Fitting a minibinder to the surface of TusC

How does a small helical protein cover a greasy patch when charged and polar groups sit right beside it? That is the problem posed by this site on the sulfur relay protein TusC/DsrF from Ferrimonas, where leucines and aromatic rings share helices and strands with glutamate, arginine and glutamine. Everything I say about binding, structures and outcomes alike, comes from computation rather than measurement.

Here is the target: MTESSLNLAVVFRTAPHGSARGREGLDLLLLSASYDQQCAAVFIGDGVYQLCQGQQPGLIDAKDYIATFKALPLYDVDTVVVCAESLQQRGLTAEQLVLPVSRCTPSEIAGLLANSQQVLTF

And here is the starting binder, 70 residues long: SEKERDIRKTKEIIEFLERKGKDPELAKNFLAMIKRSELYAELFQVLVNMLKKLEPKDIMEEIEEEIILQ

Predicted structure:
Amino acid sequence: MTESSLNLAVVFRTAPHGSARGREGLDLLLLSASYDQQCAAVFIGDGVYQLCQGQQPGLIDAKDYIATFKALPLYDVDTVVVCAESLQQRGLTAEQLVLPVSRCTPSEIAGLLANSQQVLTF
Amino acid sequence: SEKERDIRKTKEIIEFLERKGKDPELAKNFLAMIKRSELYAELFQVLVNMLKKLEPKDIMEEIEEEIILQ
């Protein structure tokens, strides 16, 4: 029997620059997971930049923010998915991301979200 | 206002979760974030739904009386 009825899927659609949306989604994920909710992190569109090392500019300490995404496995958030099409459109590879991810097609992502009890987009 | 009332209720829920939680710093960070979020209503609903899933029926009655009905 495969998988995965998730309590919460958090979708990241925005880039880290100029927006607190990525931090808001991450804080929700970590809190929910700490109370034993089965969670997924899903990165599509410009949201894939949330996981890119070196995409955070200059004087802002965005490194702490990206390091916090690395905490997801420690909180048993093992379902970390990026849209393969979004990576390709931006010239990115999975090796440029700060943690291991599953690369999924848009169709696979739609199935994951349809199987989630709650979905929030950031 | 309704937002100010919801923020007070959110604070009470977060403080309750802090007492039961494994990582109180996460709850503190979430409270600080939700006060400034344009997604406040959605985030509040996630908290309520999570609370309902964590606490069975007999405990939920106590939580609602202690935290939410104040």
């Amino acid at each position: 029997m495969t998988e995965s009825s998730l309590n919460l899927a958090v979708v990241f659609r925005t880039a880290p620059h100029g927006s607190a949306r990525g931090r808001e989604g991450l804080d929700l994920l970590l809190l929910s997971a700490s109370y034993d909710q089965q969670c997924a992190a899903v990165f599509i569109g410009d949201g894939v930049y949330q996981l890119c090392q070196g995409q955070q500019p200059g004087l802002i300490d965005a490194k702490d923010y990206i390091a916090t995404f690395k905490a997801l496995p420690l909180y048993d958030v093992d379902t970390v998915v990026v849209c393969a099409e979004s990576l390709q459109q931006r010239g990115l590879t999975a090796e440029q991301l700060v943690l291991p991810v599953s690369r999924c097609t848009p169709s696979e992502i739609a199935g994951l979200l349809a199987n989630s009890q709650q979905v929030l987009t950031f | 206002s309704e937002k100010e009332r919801d923020i007070r209720k959110t604070k009470e829920i977060i403080e309750f979760l802090e007492r039961k939680g494994k990582d109180p710093e996460l709850a503190k960070n979430f409270l600080a974030m939700i006060k400034r979020s344009e997604l406040y209503a959605e985030l509040f609903q996630v908290l309520v739904n999570m609370l309902k899933k964590l606490e069975p029926k007999d405990i939920m009655e106590e939580i609602e009386e202690e935290i939410i009905l104040q």

The binder meets the target mainly through its second and third helices and the loop between them. Each candidate is made from the best design so far, which I'll call the parent.

We begin with K53N, in the third helix, where the binder's Lys53 hydrogen-bonds to the target's Gln117. Per the model, this substitution probably enhances recognition of the target. Asn53 bonds to target Gln37 instead, while binder Asp23 loses its bond to target Tyr75. The shorter amide may simply suit this polar edge, and the candidate becomes the parent.

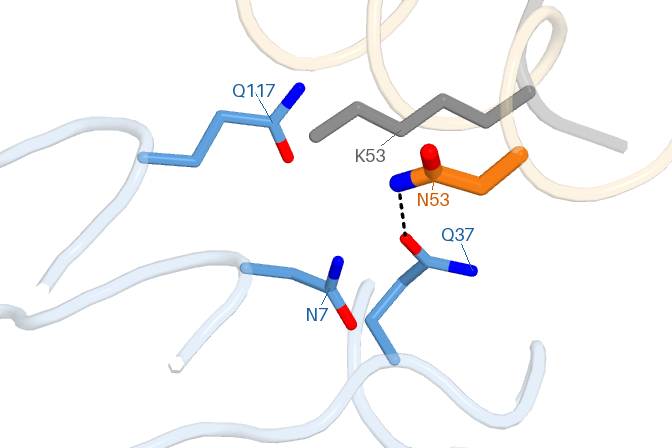
K53N near target Asn7, Gln37 and Gln117, with the old side chain gray, the new one orange and target residues blue. Each close-up shows one of several predicted models, with close polar atoms joined by dashes; the text goes by what most predictions agree on, which may be fewer bonds.

Next is E42L. The binder's Glu42, early in the third helix, rests against target Leu120. If I had to sum up the prediction in a word, it'd be worse, and by a long way. The model finds no pose it trusts, so I have no contacts to explain why leucine beside leucine does so poorly. The parent stays.

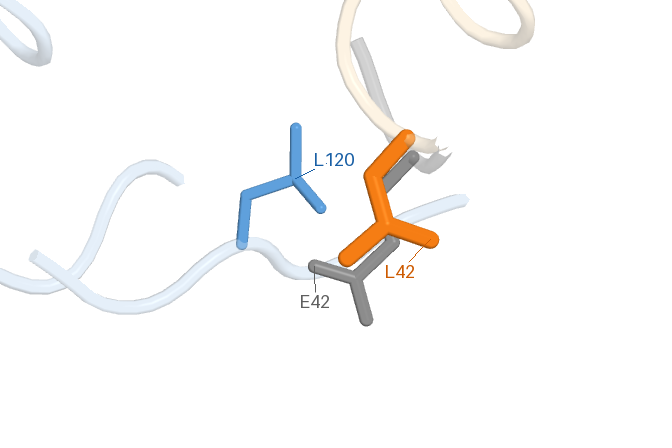
E42L beside target Leu120.

Now take M33L, in the second helix, where the parent's Met33 lies against target Glu24 and Asp27. Should the binder carry M33L, its predicted affinity will rise sharply. Leu33 meets target Leu28. Elsewhere, binder Leu26 takes over target Tyr35 from binder Leu17 and Lys22, gaining a backbone hydrogen bond, and binder Asn29 reaches target Leu31. I suspect this wider resettling matters more than leucine itself. This is our new parent.

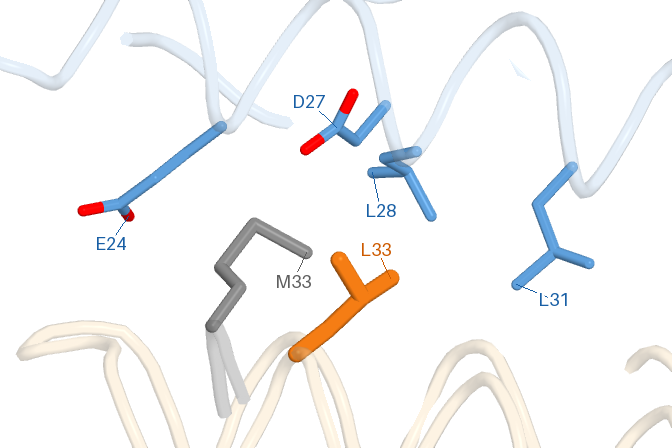
M33L among target Glu24, Asp27, Leu28 and Leu31.

E25Q and L39Q come together. The binder's Glu25, in the second helix, grazes target Tyr35, and its loop residue Leu39 leans on target Phe122. Relative to the parent, the pair is predicted to bind about the same. Gln25 remains peripheral, while Gln39 hydrogen-bonds to the backbone of target Thr121, perhaps repaying the lost hydrophobic contact. We keep the parent.

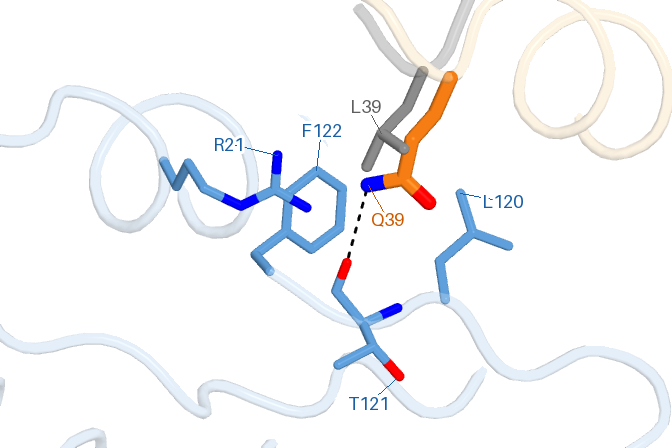
L39Q with target Arg21, Leu120, Thr121 and Phe122.

What about M50L? From the third helix, the binder's Met50 touches target Ser32, Tyr35 and Gln37. Per the model, M50L probably impairs recognition, so it is set aside. Leu50 keeps two of those partners but loses Tyr35. A shorter, branched side chain apparently cannot span all three as flexible methionine does.

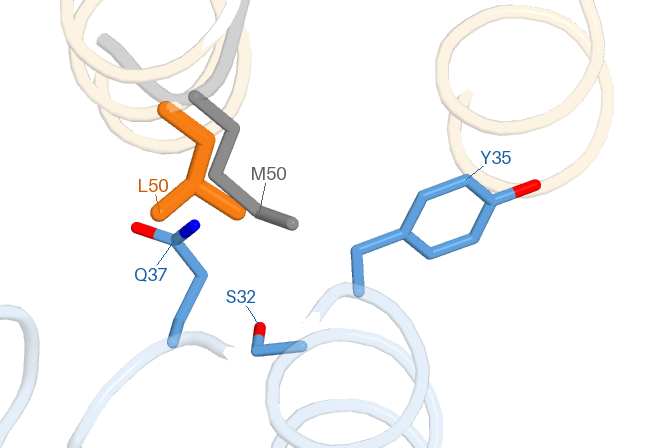
M50L facing target Ser32, Tyr35 and Gln37.

S37D changes the binder's connecting loop, where Ser37 hydrogen-bonds to target Glu24. In a word, the computed result is worse, and greatly so. Asp37 puts a negative charge next to that glutamate. A hydroxyl can donate a hydrogen bond to a carboxylate, whereas two carboxylates repel, which is the likely trouble. The serine stays.

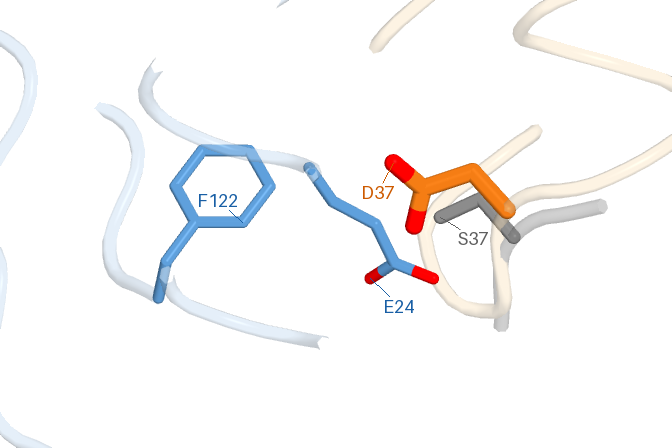
S37D near target Glu24 and Phe122.

With Q45N we return to the third helix, where the binder's Gln45 only brushes target Gln118. Should the binder carry Q45N, its affinity is expected to hold roughly steady. Asn45 is just as marginal, and packing against Gln118 shifts from binder Val46 to Asn49. Little seems to depend on this amide's length, and the parent is unchanged.

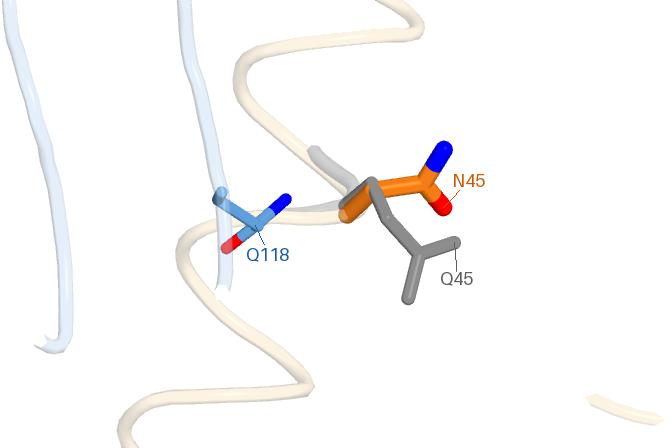
Q45N beside target Gln118.

E42P replaces the binder glutamate that lies on target Leu120. Relative to the parent, it is predicted to bind worse, and it is dropped. Pro42 still touches Leu120, but the neighboring loop rearranges its contacts, and binder Glu38 loses its salt bridge to target Arg21. Proline's rigid backbone may disturb the entry into the third helix.

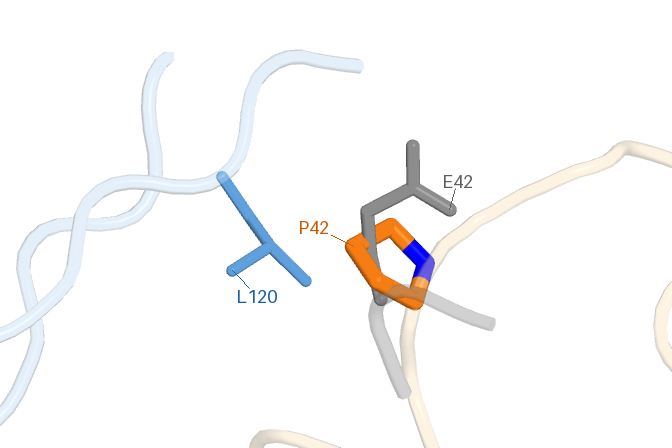
E42P beside target Leu120.

Consider L43F with N49K, both in the third helix. The binder's Leu43 sits against target Leu28, and its Asn49 hydrogen-bonds to target Gln118. Per the model, the pair probably weakens recognition. Phe43 adds contact with target Phe122, but Lys49 touches Gln118 without bonding. The binder's Leu33, Glu38 and Val46 also lose contacts. Crowding by the ring or the missing hydrogen bond could be responsible, and neither substitution is kept.

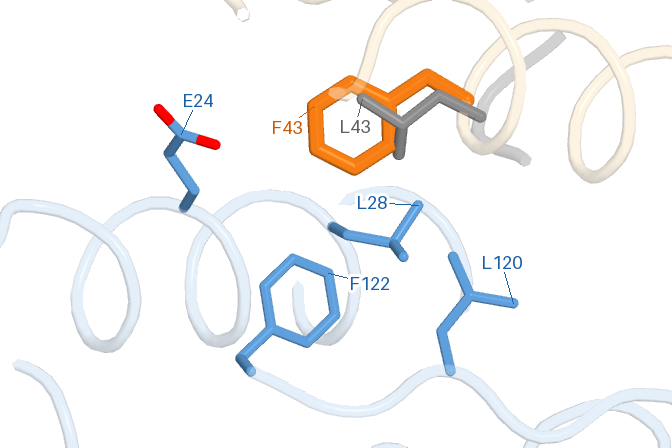
L43F among target Glu24, Leu28, Leu120 and Phe122.

Another candidate combines N29L and L43I. The binder's Asn29, in the second helix, meets target Leu31, while its Leu43 meets target Leu28. My one word for this prediction would be worse. Both new side chains keep those partners. Binder Leu26 loses its backbone hydrogen bond to target Tyr35, though binder Glu42 gains one to target Gln118. The binder may sit differently, but I can't say which substitution is responsible. The parent stands.

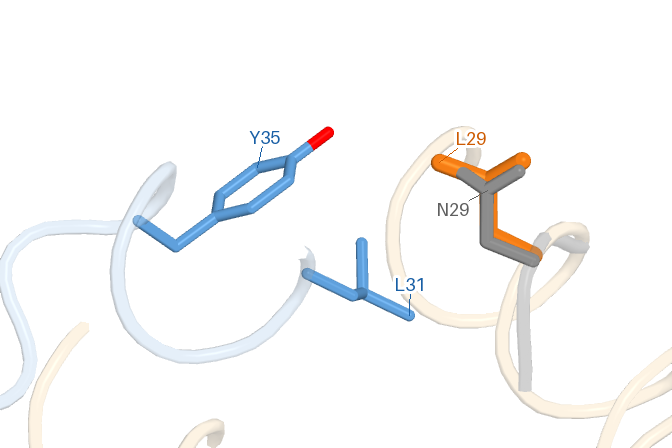
N29L near target Leu31 and Tyr35.

E25A and L26A shorten two neighbors in the second helix. The binder's Glu25 hardly reaches target Tyr35, whereas its Leu26 contacts target Leu31 and Tyr35 and makes that backbone hydrogen bond. Should the binder carry both, its modelled affinity will stay about level. Ala26 gives up Leu31 but keeps its packing and bond with Tyr35, and binder Leu33 now touches Leu31, which may compensate. The alanines are not carried forward.

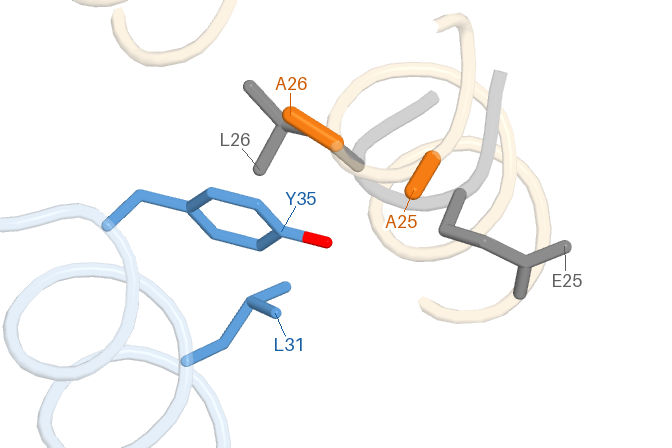
L26A and E25A with target Leu31 and Tyr35.

Then comes E42G, again at the binder glutamate resting on target Leu120. Compared with the parent, it is expected to bind worse, so glutamate remains. Gly42 scarcely contacts the target, and binder Glu38 leaves target Arg21 and approaches the like charge of target Glu24. Since leucine, proline and glycine all fall short, I infer that Glu42 helps position this end of the helix and the adjoining loop.

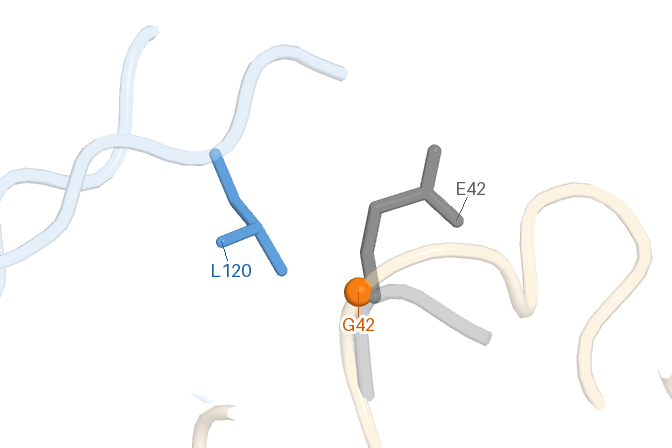
E42G beside target Leu120.

L47F alters the binder's Leu47, a third-helix residue with no consistent target contact. Per the model, it probably leaves recognition intact. Phe47 finds no steady partner on the target either, although binder Val46 slips off target Leu120. There seems to be room for a ring away from the interface. We continue with the same parent.

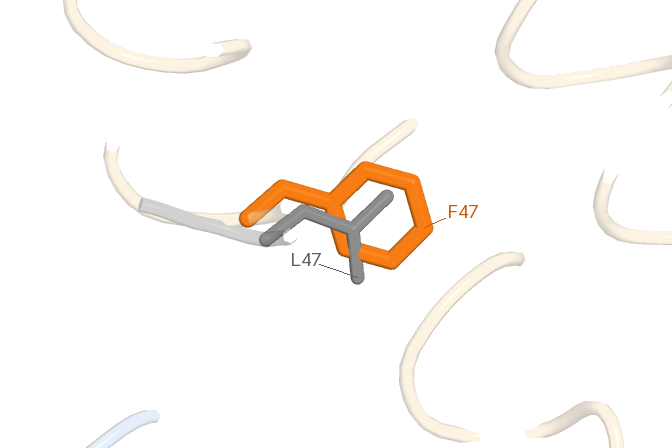
L47F, with no target residue near enough to draw.

L26Q and R36K both fall in the second helix. The binder's Leu26 engages target Leu31 and Tyr35, and its Arg36 forms a salt bridge with target Asp27. Summed up briefly, the prediction is much worse. Gln26 still touches Tyr35 but loses Leu31 and the backbone bond, Lys36 makes no salt bridge, and binder Leu54 comes away from Tyr35. Either substitution could account for the drop, and both are discarded.

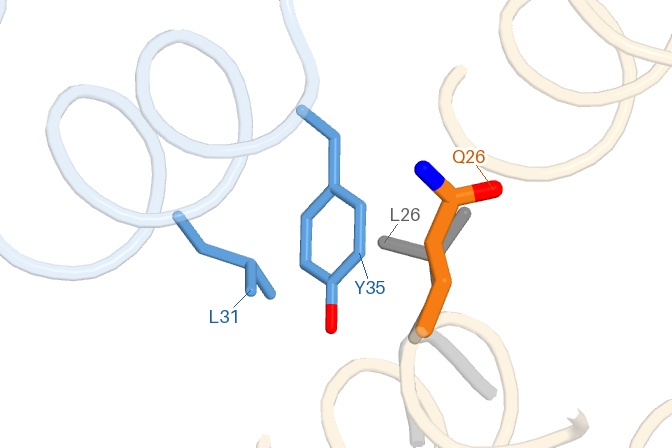
L26Q near target Leu31 and Tyr35.

Now L33M is paired with L39Q. The binder's Leu33 lies on target Leu28, and its Leu39 on target Phe122. Should the binder carry both, its predicted affinity will rise, and this candidate becomes the parent. Met33 keeps Leu28 rather than returning to its earlier acidic neighbors, Gln39 bonds to the backbone of target Thr121, and binder Ser37 loses its bond to target Glu24. The contacts don't fully explain this: L39Q is neutral alongside E25Q, and methionine trails leucine in the earlier parent. The two positions may depend on each other.

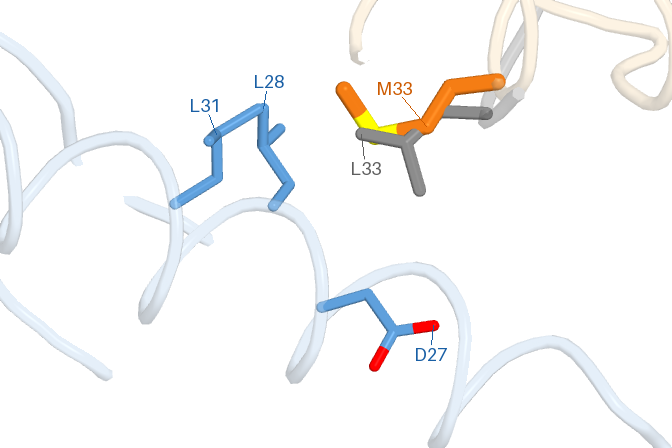
L33M among target Asp27, Leu28 and Leu31.

Take D6L with N29H. The binder's Asp6, in the first helix, has no lasting contact with the target, and its Asn29 touches target Leu31. Relative to the parent, the pair is computed to bind worse, and it is left behind. Leu6 stays clear of the target and His29 still touches Leu31, so the contacts offer no explanation.

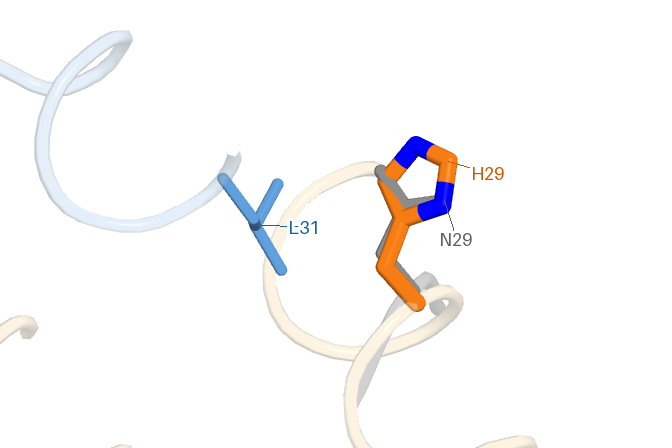
N29H beside target Leu31.

L26V comes with V46Y. The binder's Leu26 holds target Leu31 and Tyr35, while its Val46, in the third helix, sits on target Gln118 and Leu120. Per the model, this pair probably impairs recognition severely. Val26 retains only its packing against Tyr35. Tyr46 leaves Leu120, reaches target Leu8 and Leu28 and hydrogen-bonds to target Ser32, while binder Gln45 loses Gln118. The large ring may displace the helix, or the losses at position 26 may dominate. Neither substitution is adopted.

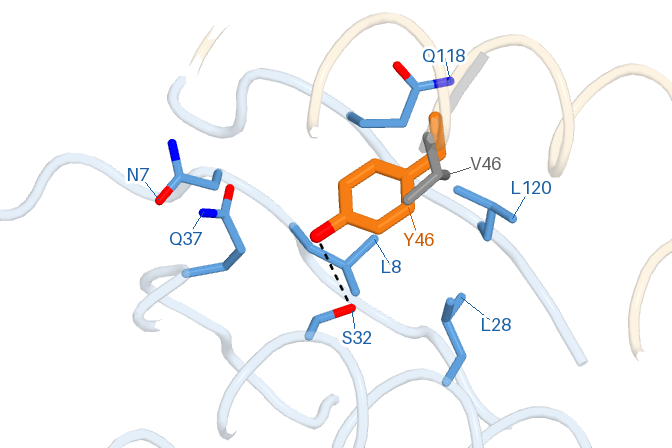
V46Y amid target Leu8, Leu28, Ser32, Gln118 and Leu120.

The best design overall is therefore the one produced by L33M with L39Q: SEKERDIRKTKEIIEFLERKGKDPELAKNFLAMIKRSEQYAELFQVLVNMLKNLEPKDIMEEIEEEIILQ

It is predicted to bind far better than the starting design, with a confidently modelled interface. Yet because position 33 returns to methionine, it differs from the start only by K53N and L39Q.

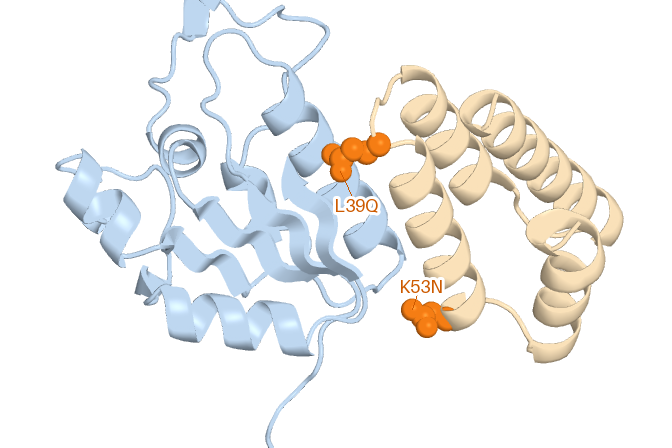
The final complex, with the target pale blue, the binder pale orange and side chains that differ from the start as orange spheres.

So what does this target want? The predictions favor a hydrophobic center, with binder Phe30, Met33, Leu43 and Val46 covering target Leu28, Leu31 and Leu120. Position 33 can be methionine or leucine, depending on context. Around target Tyr35, they favor the reach of binder Met50, accompanied by Leu54 and a residue at 26 that preserves the backbone hydrogen bond, as leucine and alanine both do.

At the rim, the favored design uses neutral amides: binder Asn53 for target Gln37, Asn49 for target Gln118 and, in company with Met33, Gln39 for the backbone of target Thr121. The predictions also favor keeping binder Glu42, while positions 25, 45 and 47 tolerate the substitutions tried.

They argue against an acid at binder position 37, next to target Glu24, and against leucine at 50. More tentatively, because these come in pairs, they discourage aromatic rings at 43 and 46 and the replacement of binder Asn29, Arg36 or Asn49. On this surface, a bigger or greasier side chain is no guarantee of better predicted binding.